# Tuning a nanobody against 6-carboxytetrahydropterin synthase

The target is 6-carboxytetrahydropterin synthase from Buchnera aphidicola, possibly just one domain of it. The site is a patch of strands and neighbouring loops, with a little helix at its edge.

Target sequence: MSTTLFRNFRFEAAHKLPYVKKEHKCYFLHGHSFLVRIYVKGKINEETGMVIDYDEIDNAFKPIRLQLNHSYLNVIKGLENPTVEILSRWIWKKLKPRLNALYLVKINETFESGCIYKE

Starting nanobody: EVQLVESGGGLVRAGGSLRLSCAASLRGFSFNSVIMGWFRQDPGKEREFVAAILWSVGVTSYPDSVKGRFTISKDNARNAVYLQMNNLKPEDTAVYYCAVNLMALSRHGEYQYWGQGTQVTVSS

The predicted pose of the binder on its target:
Amino acid sequence: MSTTLFRNFRFEAAHKLPYVKKEHKCYFLHGHSFLVRIYVKGKINEETGMVIDYDEIDNAFKPIRLQLNHSYLNVIKGLENPTVEILSRWIWKKLKPRLNALYLVKINETFESGCIYKE
Amino acid sequence: EVQLVESGGGLVRAGGSLRLSCAASLRGFSFNSVIMGWFRQDPGKEREFVAAILWSVGVTSYPDSVKGRFTISKDNARNAVYLQMNNLKPEDTAVYYCAVNLMALSRHGEYQYWGQGTQVTVSS
């Protein structure tokens, strides 16, 4: 039996999607706030009552957030074509070595749409 | 409160230059999370993207129609952006609008606040 926890984070960044048609809004520089939800999964520790301390999640994501926040994503290695799908995978790959219990990464560019990524 | 005030429009002969200015007041918002842009509009047509600058790091973007002729820049001390327009053509005649994308409020990458516009007329 296992329990899933999550933490929400936000960052603001600008990007371009270089492989959409030039008439597309996303071809030119634009930006928005990204909502990132990080899910971890594990058994409840009966001594502490926790799956994991939220501070572990926060500490693992902090350097990733600092790199992304207020940035132009397209100059970050691996984010040259920064669709929400590619960004989700990039965050997973950066976060998983720092957070063994990582279960899934969810990113919303808007309230209505986003990407869920897991391996 | 967001206010954008454009200036510098006017009449110029083809081949000439103009410099547009936009003074920005973004009280309550960090300039670290904004993109400033210029758009233009012919009567009866949709607004056309002209230039943008990411304030935090200075990255710029232009469509092919103005690349190499127009340059966007910023002045941190004045909280202003400029559009240097060189080698102007009659096709550049339009009302030019300053706009801001407040990234923290952006749902779809849109520019939420716009100036009143300044007329640029390029004569042959």

Every structure and outcome here comes from a computational prediction, and none is measured in the lab. Residues are numbered sequentially along each chain, not by an antibody scheme. Each variant is made from the baseline, the best design so far, and compared with it. Mutations are always in the nanobody.

1. Q: What does I53L+A104L do? I53 in CDR2 only grazes target L29, and A104 in CDR3 rests on target E12. A: Predicted affinity is about unchanged, so the starting design remains the baseline. Each leucine repeats the old contact, while binder S56 gains packing on target H70 and binder M103 loses target A14. The extra bulk seems to find little to do.

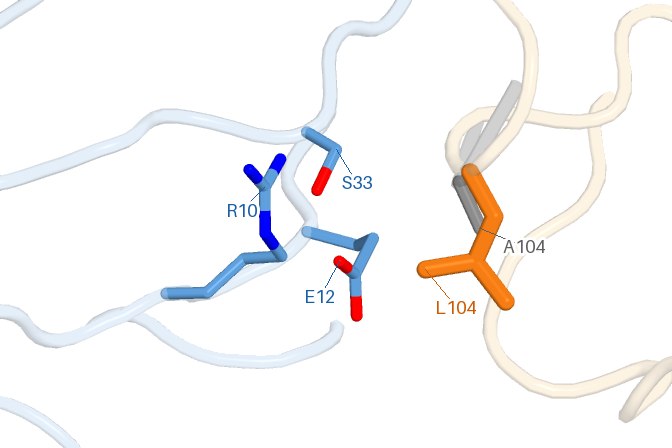
A104L beside target R10, E12 and S33, with the old side chain in gray, the new one in orange and target residues in blue. These views use one predicted model apiece and draw its polar contacts as dashes; the discussion ignores those that don't recur across predictions.

2. Q: How about V34I+A104S? V34 in CDR1 has no stable target contact, and A104 lies against target E12. A: This variant is a comparable predicted binder and is not kept. I34 stays off the target, and S104 still meets E12. Position 104 appears to accept both greasy and small polar side chains.

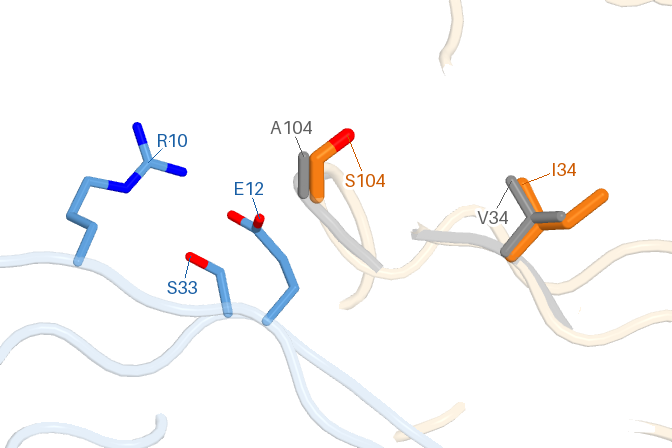
A104S and V34I, with target R10, E12 and S33.

3. Q: What happens with V59L+M103S? V59 in CDR2 leans on target Y72. M103 in CDR3 nestles among target E12, A13, A14, G31 and H32, and makes a backbone-to-backbone hydrogen bond with target S33. A: The pair is expected to reduce affinity sharply, and the model finds no reliable docking. Serine probably leaves methionine's space unfilled, though V59L may contribute too.

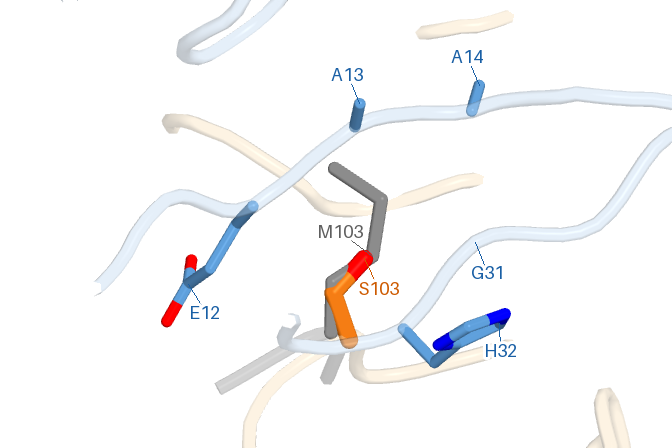
M103S among target E12, A13, A14, G31 and H32.

4. Q: And S33R+M103S? The binder's S33, in CDR1, touches target E12 and hydrogen-bonds to target H70, while M103 lies across the target's strands. A: This is a far poorer predicted binder, again without a trustworthy pose. The shared M103S is the natural suspect, but neither variant tests it alone.

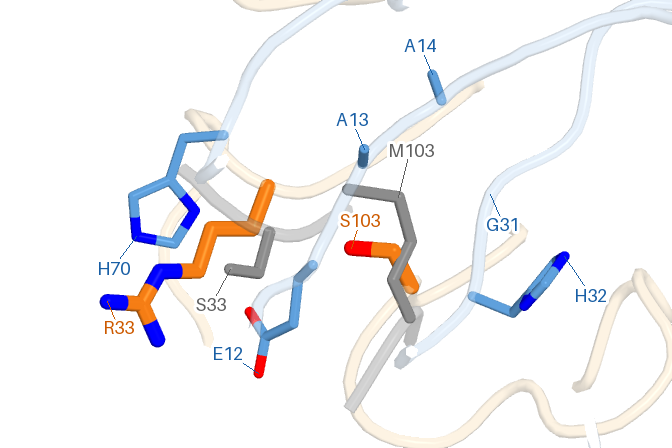
M103S and S33R, with target E12, A13, A14, G31, H32 and H70.

5. Q: What is the effect of L54R? This CDR2 leucine sits against target A14 and Y72. A: Expected affinity drops steeply, and no convincing complex emerges. A long, charged side chain is probably a poor match for a spot that leucine fills with compact, nonpolar packing.

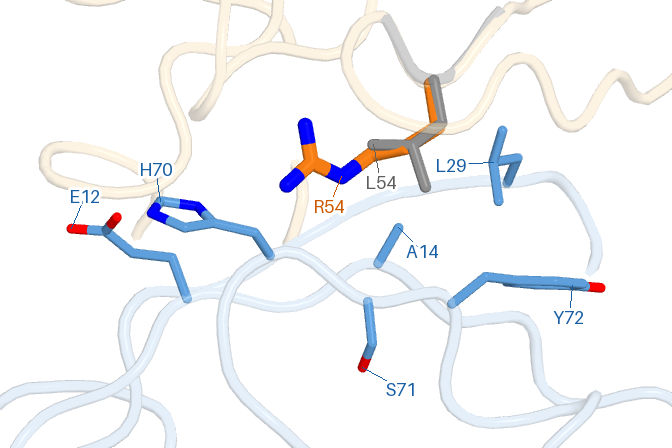
L54R near target E12, A14, L29, H70, S71 and Y72.

6. Q: How does I35L+I53L fare? I35 in CDR1 contacts target A14, L29 and H30, and I53 brushes target L29. A: Predicted binding stays about level, and the baseline stands. L35 holds L29 and H30 but lets go of A14, while L53 has no lasting target contact. Swapping isomers preserves size and greasiness, which may be what matters at position 35.

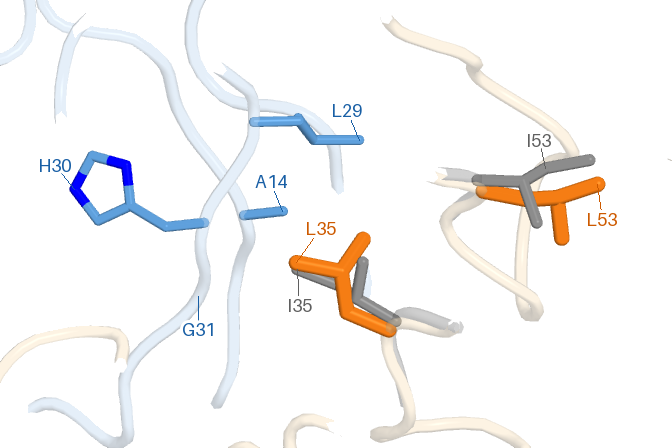
I35L and I53L, with target A14, L29, H30 and G31.

7. Q: What about N32T+L54W? N32 in CDR1 rests on target H70, and L54 on target A14 and Y72. A: The result is a poorer predicted binder. T32 barely reaches H70, and W54 spreads over target A13, A14, H70 and S71, leaving Y72. Binder S33 trades its hydrogen bond to H70 for one to target E12. The large ring may force neighbours to adjust, although N32T could share the blame.

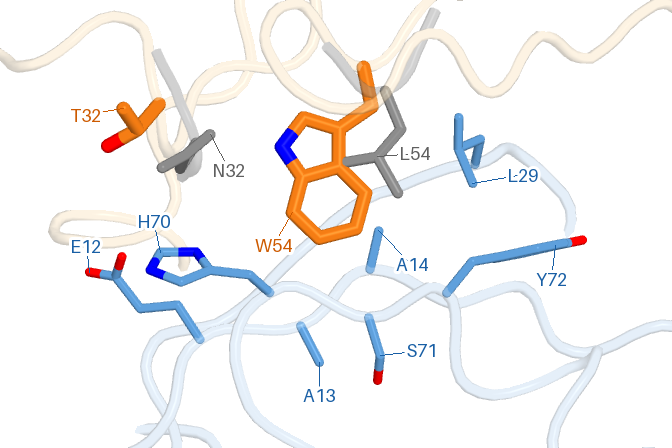
L54W and N32T, with target E12, A13, A14, L29, H70, S71 and Y72.

8. Q: What does N101L do? N101 in CDR3 hydrogen-bonds to the backbone of target G31. A: The mutation is expected to enhance affinity, and it becomes the baseline. L101 only skims G31, and binder S106 also loses its bond there. Elsewhere, the backbone of binder T60 gains a hydrogen bond to target K16, and binder H108 gains one to target E112. Leucine may help indirectly, by letting the loops settle differently.

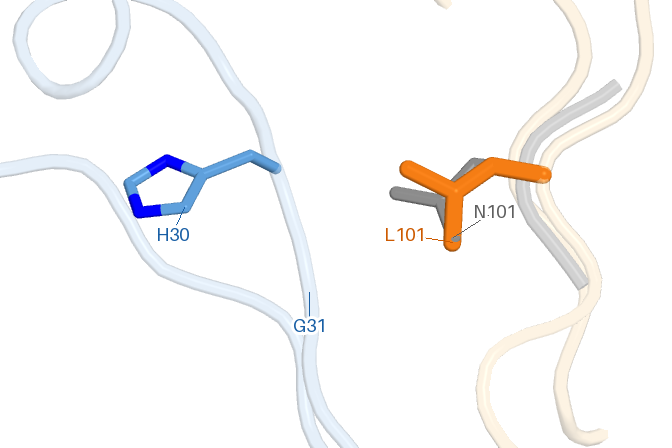
N101L beside target H30 and G31.

9. Q: With L101 in place, how does N32L+S33I do? N32 touches target H70, and binder S33 packs against target E12 and hydrogen-bonds to H70. A: This is a better predicted binder, and both mutations carry forward. L32 lies on H70 and I33 on E12, while the hydrogen bonds to H70 from positions 33 and 56 disappear. Nonpolar cover for the histidine ring and glutamate's carbon stem may be worth more than those bonds, but the mutations cannot be credited separately.

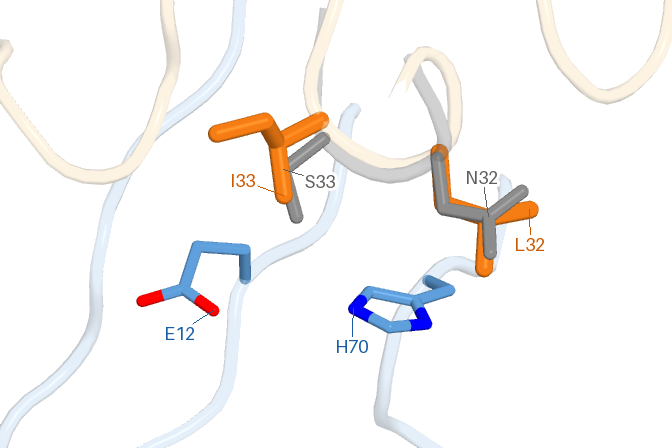
S33I and N32L against target E12 and H70.

10. Q: What comes of I33H+A104K? Both old side chains sit on target E12. A: The combination is expected to reduce affinity. H33 hydrogen-bonds to E12 and packs against it and target H70. K104 touches E12 without forming a salt bridge, and binder H108 loses its bond to target E112. Polar groups near E12 may not repay the cost of shedding water, though either mutation could be responsible.

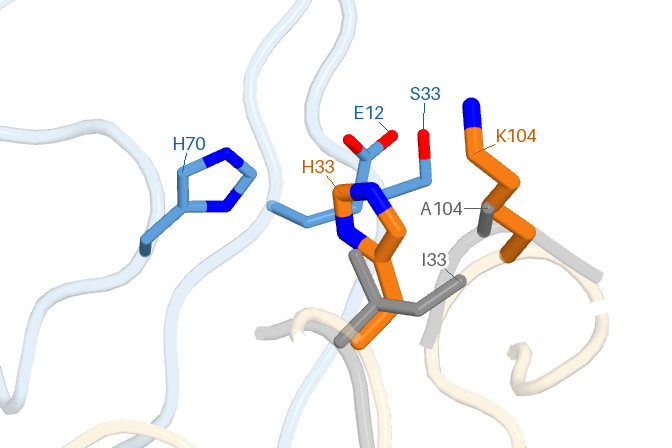
I33H and A104K, with target E12, S33 and H70.

11. Q: How about L54V+S61K in CDR2? L54 meets target A14 and Y72. S61 now tucks against target F28 and L29 and hydrogen-bonds to the L29 backbone. A: Predicted binding is much weaker. V54 touches A14 and L29, and K61 touches L29 and Y72 without the hydrogen bond. Binder T60, P63 and D64 lose their holds on target K16, F28 and K22, respectively. Lysine may pry this stretch away, but the shorter valine could also matter.

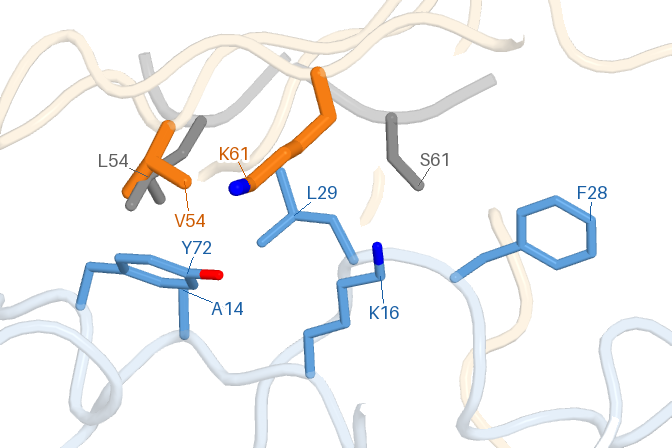
S61K and L54V, with target A14, K16, F28, L29 and Y72.

12. Q: What does V57L+L102H bring? Neither V57 in CDR2 nor L102 in CDR3 makes a consistent target contact. A: A better predicted binder results, and it takes over as the baseline. L57 reaches target S71, while H102 remains off the target. Binder M103 adds packing on target H32, though L54 loses target Y72 and A104 loosens from target E12. Leucine's longer reach is a plausible cause, but H102 might help by shaping CDR3.

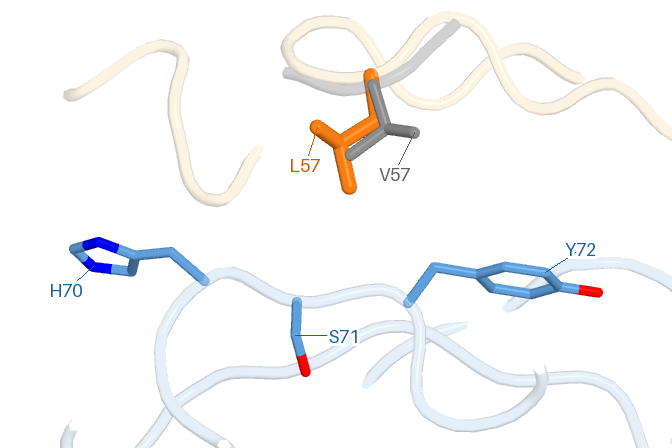
V57L near target H70, S71 and Y72.

13. Q: What happens with I35Y+A104N? I35 packs against target L29 and H30, and A104 now just brushes target E12 and S33. A: Expected affinity falls a long way, and the model cannot place the nanobody with confidence. Since position 104 tolerates leucine and serine, crowding by the tyrosine is the likelier explanation.

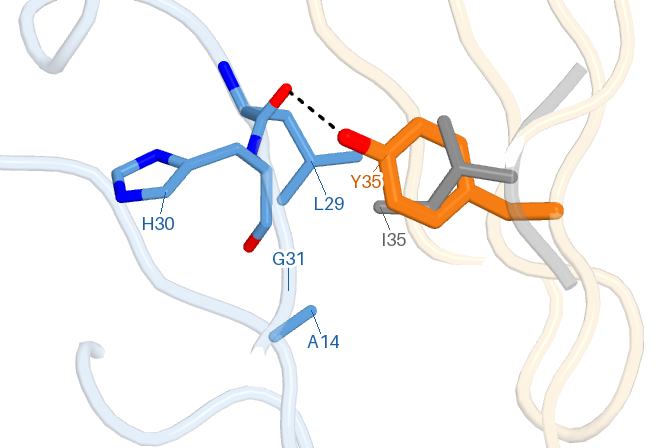
I35Y beside target A14, L29, H30 and G31.

14. Q: And A52W+R107Y? A52 in CDR2 sits on target L29, and R107 in CDR3 lightly touches target T110. A: This variant is a much poorer predicted binder. W52 contacts L29 and target Y72, and Y107 finds target F111. Meanwhile binder T60 loses its bond to target K16, and binder S61 loses both F28 and the L29 backbone on the target. Tryptophan may act as a wedge, although its effect is not isolated.

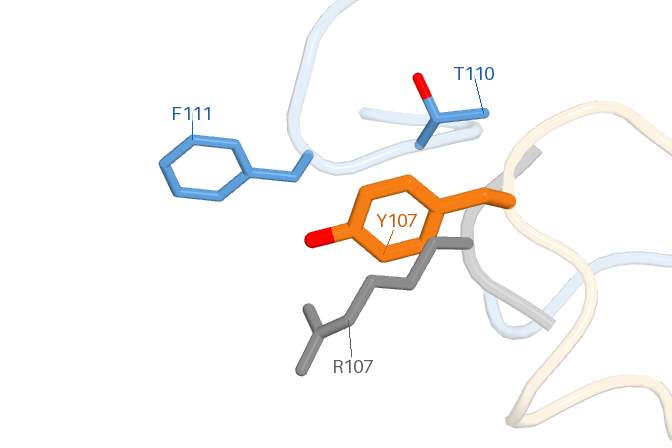
R107Y with target T110 and F111.

15. Q: What does I35F do alone? The isoleucine rests on target L29 and H30. A: It is expected to reduce affinity greatly. F35 keeps both contacts and adds target A14 and G31, but binder L54, T60 and S61 lose target A14, K16 and F28, respectively. The ring seems to gain contacts at CDR2's expense. Together with the leucine and tyrosine variants, this suggests room for an aliphatic side chain but not an aromatic one.

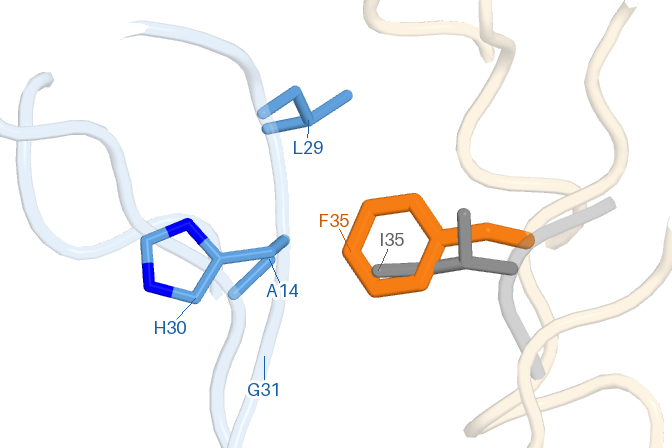
I35F among target A14, L29, H30 and G31.

16. Q: How does L54P fare? In this baseline, L54 packs against target A14. A: It is a far poorer predicted binder. P54 touches target L29 instead, binder I35 loses L29, and binder T60 and S61 slip from target K16 and F28. Proline is short and constrains the backbone. With the arginine, tryptophan and valine variants also worse, the spot appears to suit leucine's particular shape.

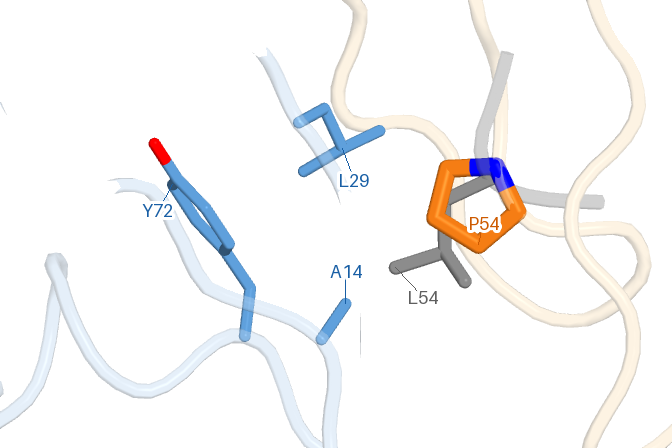
L54P near target A14, L29 and Y72.

17. Q: What about Y111K? This CDR3 tyrosine makes only glancing contact with target L29. A: Predicted affinity declines sharply. The nanobody shifts on the target, K111 finds no steady partner, and binder M103 leaves target E12, A13 and A14. Binder H102 moves onto target G31 and H32. The tyrosine's slight contact does not explain so large an effect; it may support the shape of CDR3.

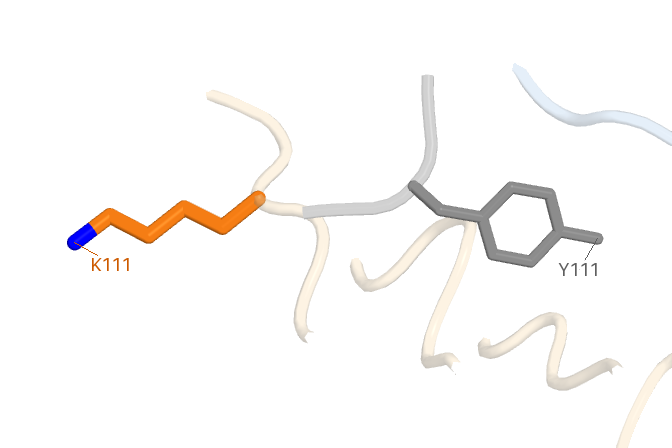
Y111K, with the old binder laid onto the new pose and no target residue close enough to draw.

18. Q: What is the effect of M103K? M103 lies among target E12, A13, A14, G31 and H32, with its backbone bonded to target S33. A: The mutation is expected to reduce affinity severely, and no dependable pose is found. Lysine has similar length, but probably puts a charge where uncharged packing is needed, even with E12 nearby. Together with the serine variants, this points to a need for both reach and nonpolar character.

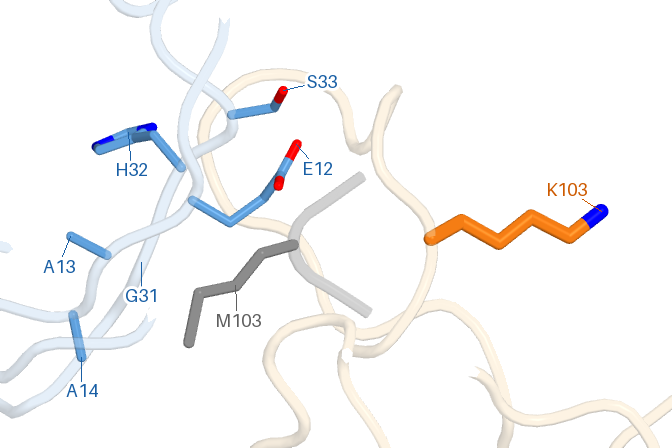
M103K laid onto the earlier design's pose, with target E12, A13, A14, G31, H32 and S33.

The best design overall is variant 12, carrying N32L+S33I+V57L+N101L+L102H. It is a far better predicted binder than the start, with a confidently modelled interface.

Final nanobody: EVQLVESGGGLVRAGGSLRLSCAASLRGFSFLIVIMGWFRQDPGKEREFVAAILWSLGVTSYPDSVKGRFTISKDNARNAVYLQMNNLKPEDTAVYYCAVLHMALSRHGEYQYWGQGTQVTVSS

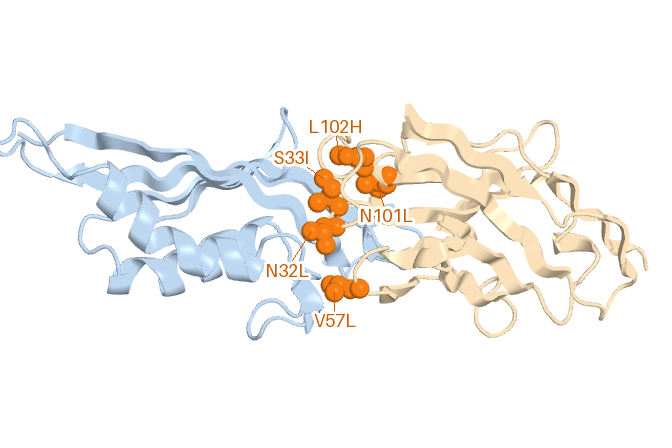
The final complex, with the target in pale blue, the binder in pale orange and the side chains that differ from the start as orange spheres.

So what does this target want from a binder? The predictions favor a core of snug, nonpolar side chains: methionine at 103 over target E12 to A14, G31 and H32, leucine at 54 on target A14, and isoleucine or leucine at 35 on target L29 and H30. Around that core, they favor L32 with I33 against target H70 and E12, and L57 on target S71 together with H102. Leucine at 101 and tyrosine at 111 are also preferred, despite scarcely touching the target.

Small residues at 52 and 61 appear to let CDR2 lie close to target F28 and L29. In that arrangement, binder F49 and P63 meet F28, V59 meets Y72, T60 bonds to K16 and D64 forms a salt bridge with K22, while H108 in CDR3 bonds to E112.

The predictions argue against aromatic rings at 35, proline at 54, and positive charge at 54, 103 or 111. Less certainly, because they come paired with other mutations, they disfavor serine at 103, tryptophan at 52 or 54, and lysine at 61. Extra contacts alone are a poor guide here, especially when they cost the neighbouring residues their hold on the target.